# Changing a minibinder against snail dermatopontin

The starting design was a 66-residue, three-helix minibinder set against the loops and nearby strands of dermatopontin from the snail Biomphalaria glabrata. Every complex described here was modelled, and the binding outcomes are predictions from those models, not measurements.

Target sequence, possibly a single domain: AYINLPGQPFDFQCPAGQVISRVSSVYDVLLEDRQWEFGCRTENVTQTCSTSGYANDFGLPLSYSCPGKKVLTGIRSYHDNQIEDRRFTFRCCDVMSKATTGCHVSEQVNQFNGPMLLEVSAGQAIKGAISQHDVAFEDRVWKFKLCK

Starting binder: NTRRRHRIKLAQQLEAIREYGKSPEYLEALLARKQDKLDGGHASRFKRERLRALIAYLRARIAEFQ

In silico complex, binder last:
């Protein structure tokens, strides 16, 4: 189930010991915002975690990487009804393994105003995100940095 | 092509109103939201044009329930 109504903030964290393994989103063309849903998967992560400041200003590009060997375990966001964009913060936690050696950036996971679905393969984790906003479509397209 | 993208978005929004705008309560809430954005004074020229078109259409649709 989506965790937010269009226009409303959300603050998602995976349970202890789990990482974000699924990102799903749909766009409401009339309310000009997205609803989000996240899935988690058990991983050897600690509760040694950091939370970023906002990774973007409204309307501007986002390019974020979790620090050090940390991987993505949470996302917080809120919407601005005048700009029709969101700002994001990211929660990242240390992995107990040395699993962040092979990294690549995914293909773009959505078209403007289209659905988004990212399913992270076993053995990979989300290390970061890249996103751009379009003022006319009032939406973002997303890519994710994935590491083994 | 900012003007063109706003026209594409308007067409999508009008079609969504036709498809999902089945109650005056929903339409009135949407109208209030769009009017509030226009009144806020921060929208660009092309967005203001799109908002005015949306508001006009919403008012016409609401009137059909009266």
């Amino acid at each position: 189930a989506y965790i937010n109504l269009p226009g409303q903030p959300f603050d998602f964290q995976c349970p202890a010991g789990q990482v974000i393994s699924r990102v799903s989103s749909v766009y409401d063309v009339l309310l000009e915002d997205r609803q989000w849903e996240f899935g988690c998967r058990t991983e050897n992560v600690t509760q040694t975690c950091s939370t970023s400041g906002y990774a973007n200003d409204f309307g501007l590009p986002l390019s974020y990487s979790c620090p050090g060997k940390k991987v993505l375990t949470g996302i917080r966001s809120y919407h601005d009804n005048q700009i029709e964009d969101r700002r994001f913060t990211f929660r990242c936690c240390d992995v107990m393994s040395k699993a962040t050696t092979g990294c690549h950036v995914s293909e773009q996971v959505n078209q403007f105003n289209g659905p988004m679905l990212l399913e992270v393969s076993a053995g990979q984790a989300i290390k970061g995100a890249i996103s751009q906003h379009d003022v006319a479509f009032e939406d973002r397209v997303w890519k994710f940095k994935l590491c083994k | 092509n900012t003007r063109r993208r706003h026209r594409i978005k308007l067409a999508q929004q009008l079609e969504a109103i036709r498809e999902y705008g089945k109650s005056p309560e929903y339409l009135e809430a949407l109208l209030a939201r769009k009017q509030d954005k226009l009144d806020g004074g921060h929208a660009s020229r092309f967005k203001r044009e799109r908002l005015r078109a949306l508001i006009a259409y919403l008012r016409a649709r609401i009137a059909e329930f009266q």

On the binder's first helix, R5 formed a salt bridge with target D134, while K9 reached target Y27, V29, F137 and E138. Binder Q13, A16, I17 and L30 gathered around the target's own L30. From the second and third helices, R33, K37, K47 and R50 met an acidic patch made of target E32, E84 and E138.

Each mutant was built from and compared with the baseline, the best design up to that point.

## Q12M, Y26F and D36A

With Q12M, Y26F and D36A, predicted affinity increased, and this mutant became the baseline. Binder M12 settled against target V29 and N113, and F26 against target L30, where the old side chains had only grazed. A36 gave up a marginal contact with target Q82, and binder I8 and K9 now leaned on target F137. Better hydrophobic packing is a plausible cause, though no change was tested alone.

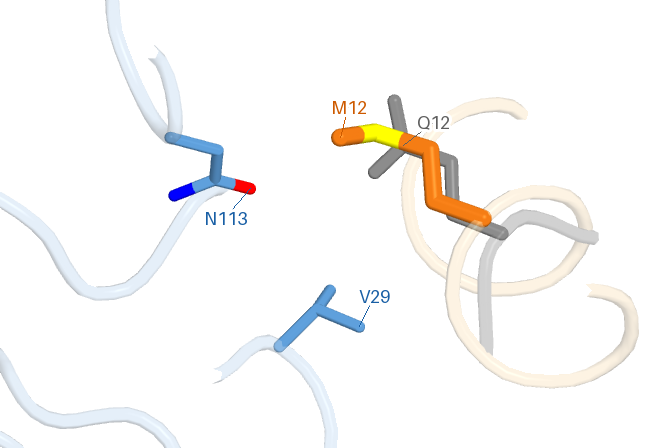
Q12M beside target V29 and N113, with the old side chain gray, the new one orange and target residues blue. The close-ups each come from a single predicted structure, whose polar contacts are dashed; the description keeps to bonds found in a majority of the models.

## H6Y, L30Y, R33S and K47R

The mutant carrying H6Y, L30Y, R33S and K47R was expected to be a weaker binder and was dropped. Binder Y6, Y30 and R47 each added contacts, but the short S33 lost arginine's hold on target L31, E32 and E84. Binder Q13 and I17 also slipped off target L30, so the losses may have outweighed the additions.

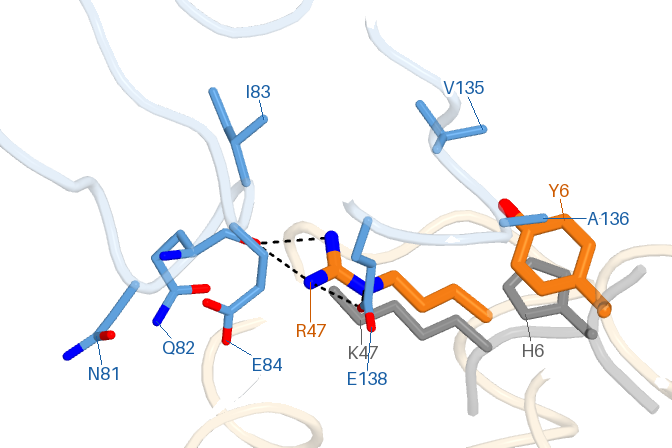
K47R and H6Y with target residues including Q82, V135, A136 and E138.

## K34Y and H42K

K34Y and H42K had a positive predicted effect, and both were kept. Binder Y34 preserved the hydrogen bond to the backbone of target L30 but gave up lysine's salt bridge with target E32. K42, like the histidine before it, only brushed target Q82. The contacts do not explain the gain.

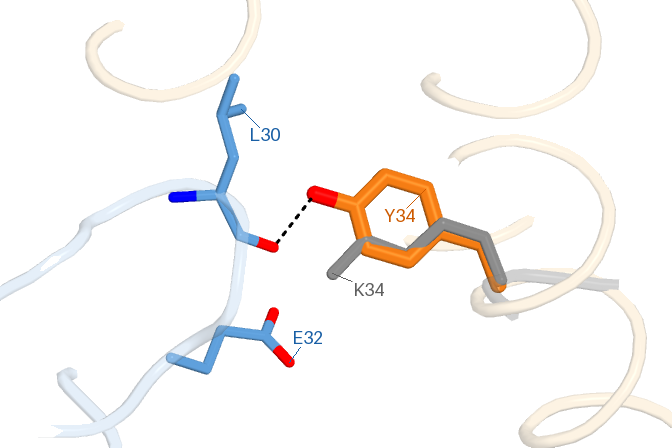
K34Y beside target L30 and E32.

## R5A and A16F

Predicted affinity decreased with R5A and A16F, so the baseline stood. Binder A5 still touched target F137 but could not pair with target D134, while F16 met target L30 as alanine had. Binder I8, K9 and M12 also lost some packing. Either the missing charge or the added bulk could have unsettled the first helix.

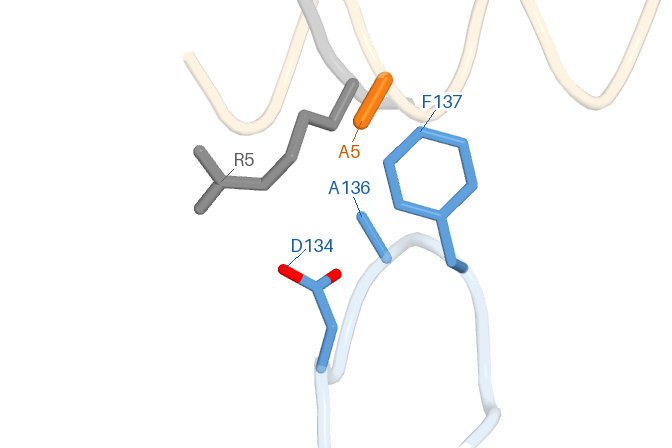
R5A with target D134, A136 and F137.

## H6M, K9V and K42H

Together, H6M, K9V and K42H had a negative predicted effect and were discarded. Binder K9 had hydrogen-bonded to target Y27 and the F137 backbone and paired with target E138. Valine, short and uncharged, kept only nonpolar contact with F137, a likely cost. M6 also drew back from target A136, while position 42 stayed peripheral.

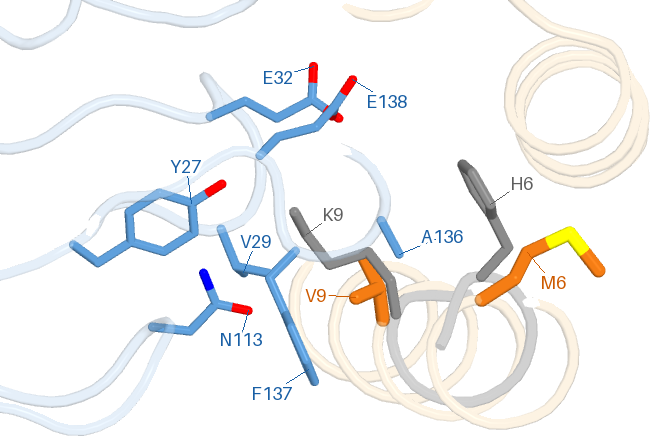
K9V and H6M with target residues including Y27, A136, F137 and E138.

## I8R, R18E, R33F and Y34K

Combining I8R, R18E, R33F and Y34K lowered predicted affinity, and none was retained. Binder F33 stayed against target L31 but lost the backbone hydrogen bond there and the salt bridges to target E32 and E84. K34 recovered its bridge to E32, R8 still lay against target F137, and E18 was off the interface. The cost cannot be assigned to one change.

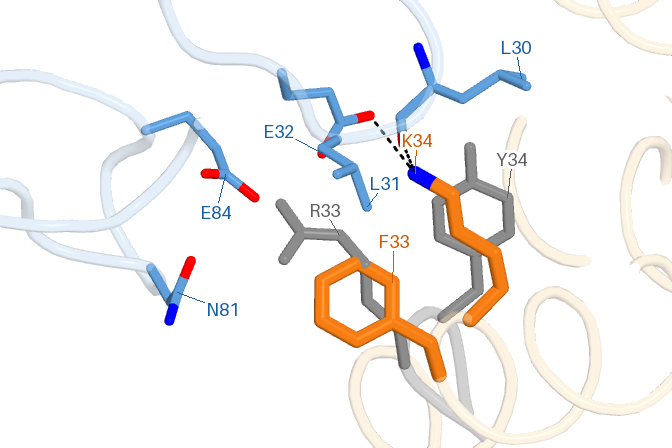
R33F and Y34K near target L30, L31, E32, N81 and E84.

## K9M and K37R

The K9M and K37R mutant was expected to be a much weaker binder and was set aside. It could not be placed reliably on the target, so its contacts are unknown. Methionine lacks the charged tip that binder K9 offered to target Y27 and E138, and arginine might fit differently from K37 between target E32 and E84, but both explanations are conjecture.

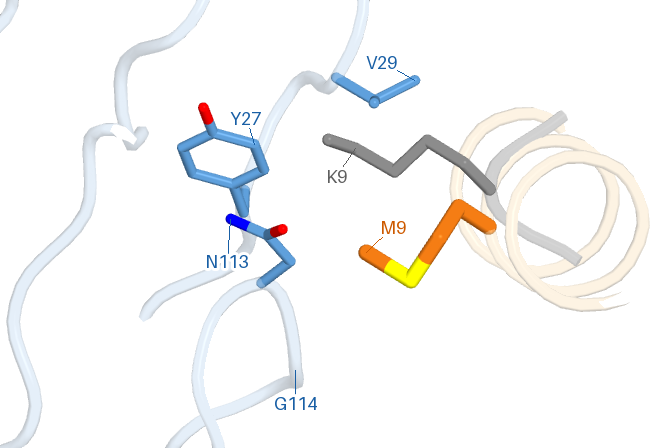
K9M near target Y27, V29, N113 and G114, with the old binder laid onto the new pose.

## A11Q, R33H and F46L

A11Q, R33H and F46L left predicted affinity essentially unchanged, and the baseline stayed. Binder H33 kept only its packing against target L31, and positions 11 and 46 made no lasting target contact. Binder K47 gained a salt bridge to target E32, perhaps offsetting the loss of arginine's polar contacts.

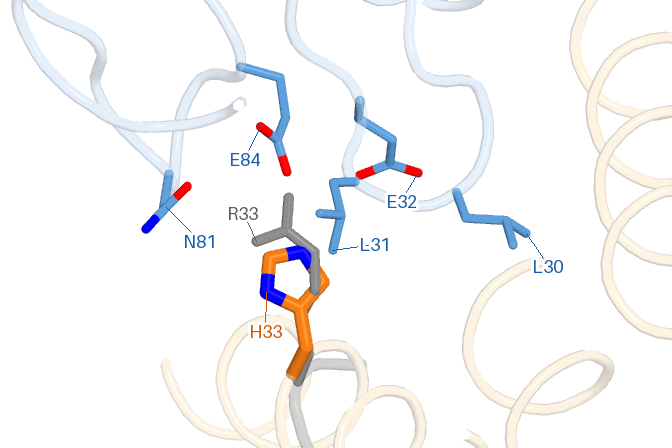
R33H near target L30, L31, E32, N81 and E84.

## K9R, M12Q and F26I

Predicted affinity fell sharply with K9R, M12Q and F26I, which were rejected. Binder R9 added polar links to target E32 and the A136 backbone. However, Q12 only skimmed target V29 and N113, and binder positions 13, 17 and 26 all lost their grip on target L30. Extra polar contacts apparently could not make up for that eroded packing.

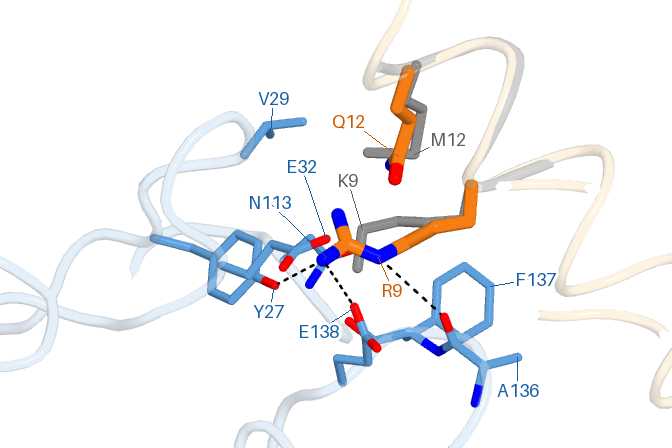
K9R and M12Q with target residues including Y27, V29, E32, N113 and E138.

## R7Q and A60E

The predicted effect of R7Q and A60E was about neutral, and neither was adopted. Neither binder position engaged the target before or after, which fits the result.

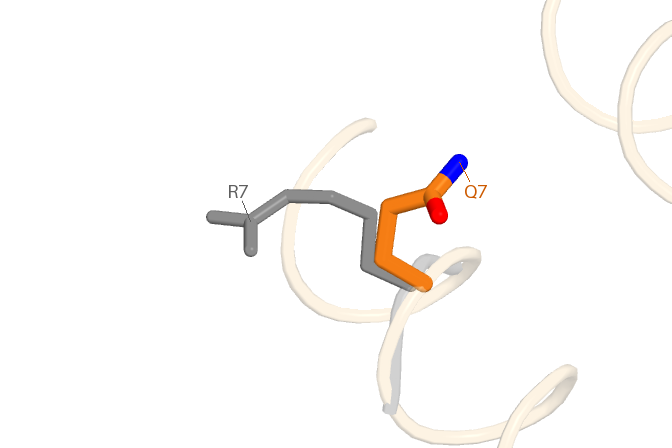
R7Q, with no target residue close enough to be drawn.

## T2I, A11R, E15A and S23T

With T2I, A11R, E15A and S23T, the design was expected to be a stronger binder and became the baseline. Binder I2 lightly touched target V135 as well as A136, while the other changed residues stayed off the interface. Binder K37 gained a hydrogen bond to the backbone of target N81. These small differences offer no clear explanation.

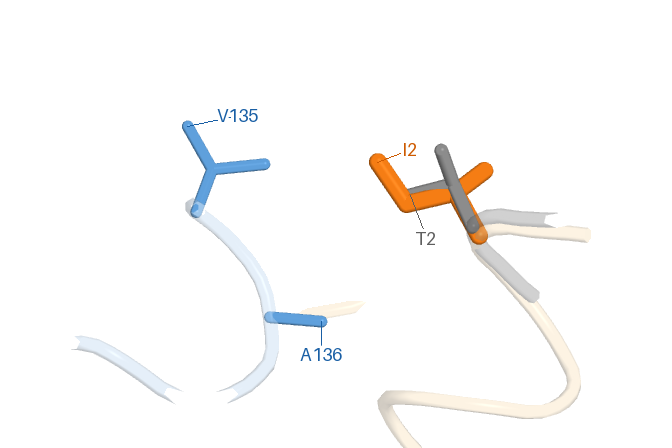
T2I beside target V135 and A136.

## R5V and R50Y

R5V and R50Y had a strongly negative predicted effect and were not kept. Binder V5 rested on target A136 and F137 without the salt bridge to D134. Y50 still hydrogen-bonded to target E32 and E138 but no longer countered their charge. Removing positive charge from separate acidic sites probably drove the decline, and some first-helix packing went too.

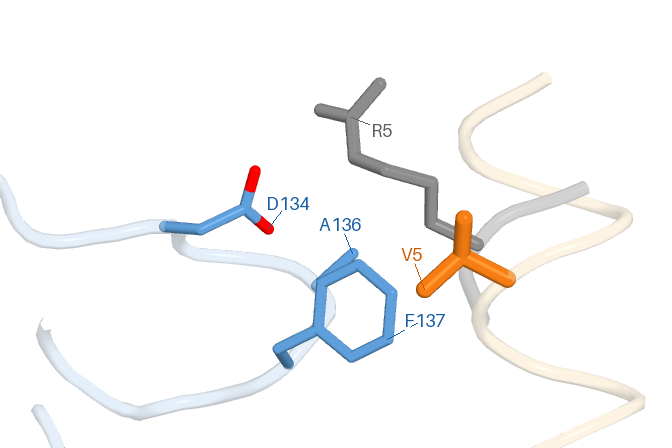
R5V with target D134, A136 and F137.

## N1S and I2E

After N1S and I2E, predicted affinity decreased slightly, leaving the baseline in place. Binder position 1 remained free of the target, and E2 sat more firmly against target V135 than isoleucine had. A carboxylate may be a poor match for that nonpolar spot.

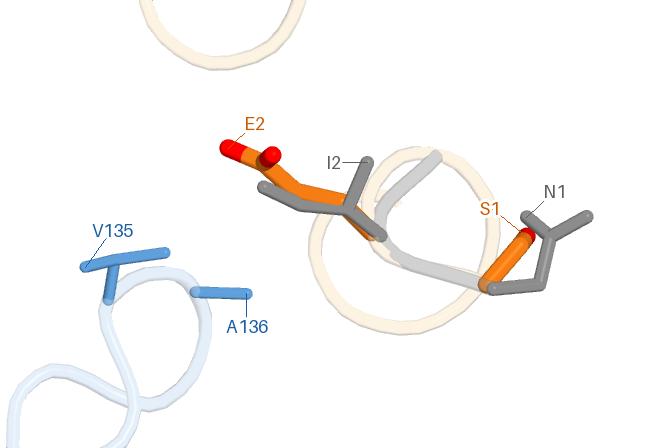
I2E and N1S with target V135 and A136.

## I2T, R7Q, R33Y and G40A

The mutant with I2T, R7Q, R33Y and G40A was expected to bind about as well as the baseline, which was retained. Binder Y33 kept the packing and backbone hydrogen bond at target L31 and added a hydrogen bond to target N81. Binder K47 took over the salt bridges to target E32 and E84, possibly compensating. The other changed residues made little or no contact.

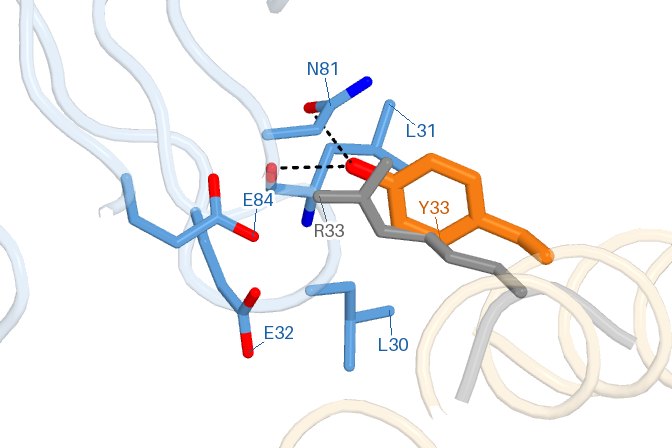
R33Y near target L30, L31, E32, N81 and E84.

## Y20K and R33H

Pairing Y20K with R33H reduced predicted affinity, and the mutant was dropped. Binder K20 came just within reach of target L30, and H33 again held only its contact with target L31. This time binder K47 gained no bridge, and I8 and K9 lost packing against target F137. Since R33H had appeared in a neutral mutant, the accompanying changes probably made the difference.

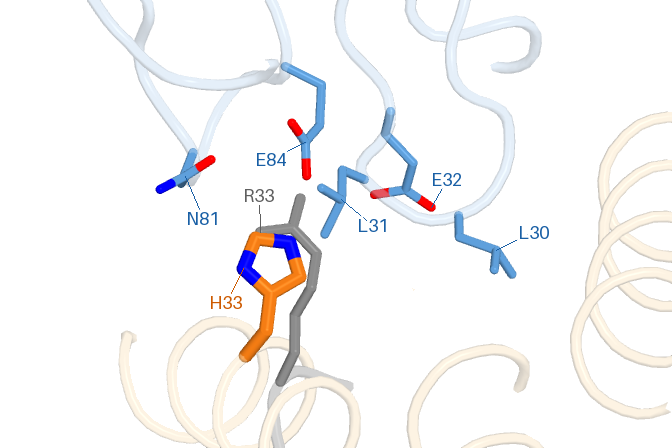
R33H with target L30, L31, E32, N81 and E84.

## The final design

The best design carried T2I, A11R, Q12M, E15A, S23T, Y26F, K34Y, D36A and H42K. It was expected to be a far stronger binder than the start, with moderate confidence in its modelled interface.

Final binder: NIRRRHRIKLRMQLAAIREYGKTPEFLEALLARYQAKLDGGKASRFKRERLRALIAYLRARIAEFQ

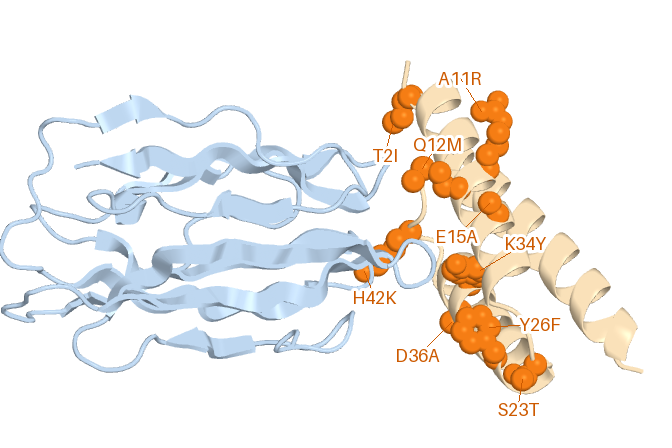
The final complex, with the target pale blue, the binder pale orange and side chains that differ from the start as orange spheres.

## What this target wants from a binder

Because changes always came in groups, these preferences are inferences. The predictions favored snug, mostly nonpolar cover for the target's loops: binder M12 against target V29 and N113, I8 against target F137, and A16, I17, F26 and L30 around target L30. Binder Q13 and Y34 supplied hydrogen bonds to the target backbone at V29 and L30.

They also favored positive charge opposite the target's acids: binder R5 at D134, K37 at E32 and E84, K47 at E138, and R50 at E32 and E138. Lysine looked best at binder position 9, since mutants carrying valine, methionine or even arginine there all had lower predicted affinity. Position 33 was more forgiving, accepting histidine or tyrosine in mutants where contact with target L31 survived and binder K47 picked up target E32.

The predictions argued against removing the charge at binder positions 5, 9 and 50, and against loosening the packing around target L30, even in exchange for new polar contacts.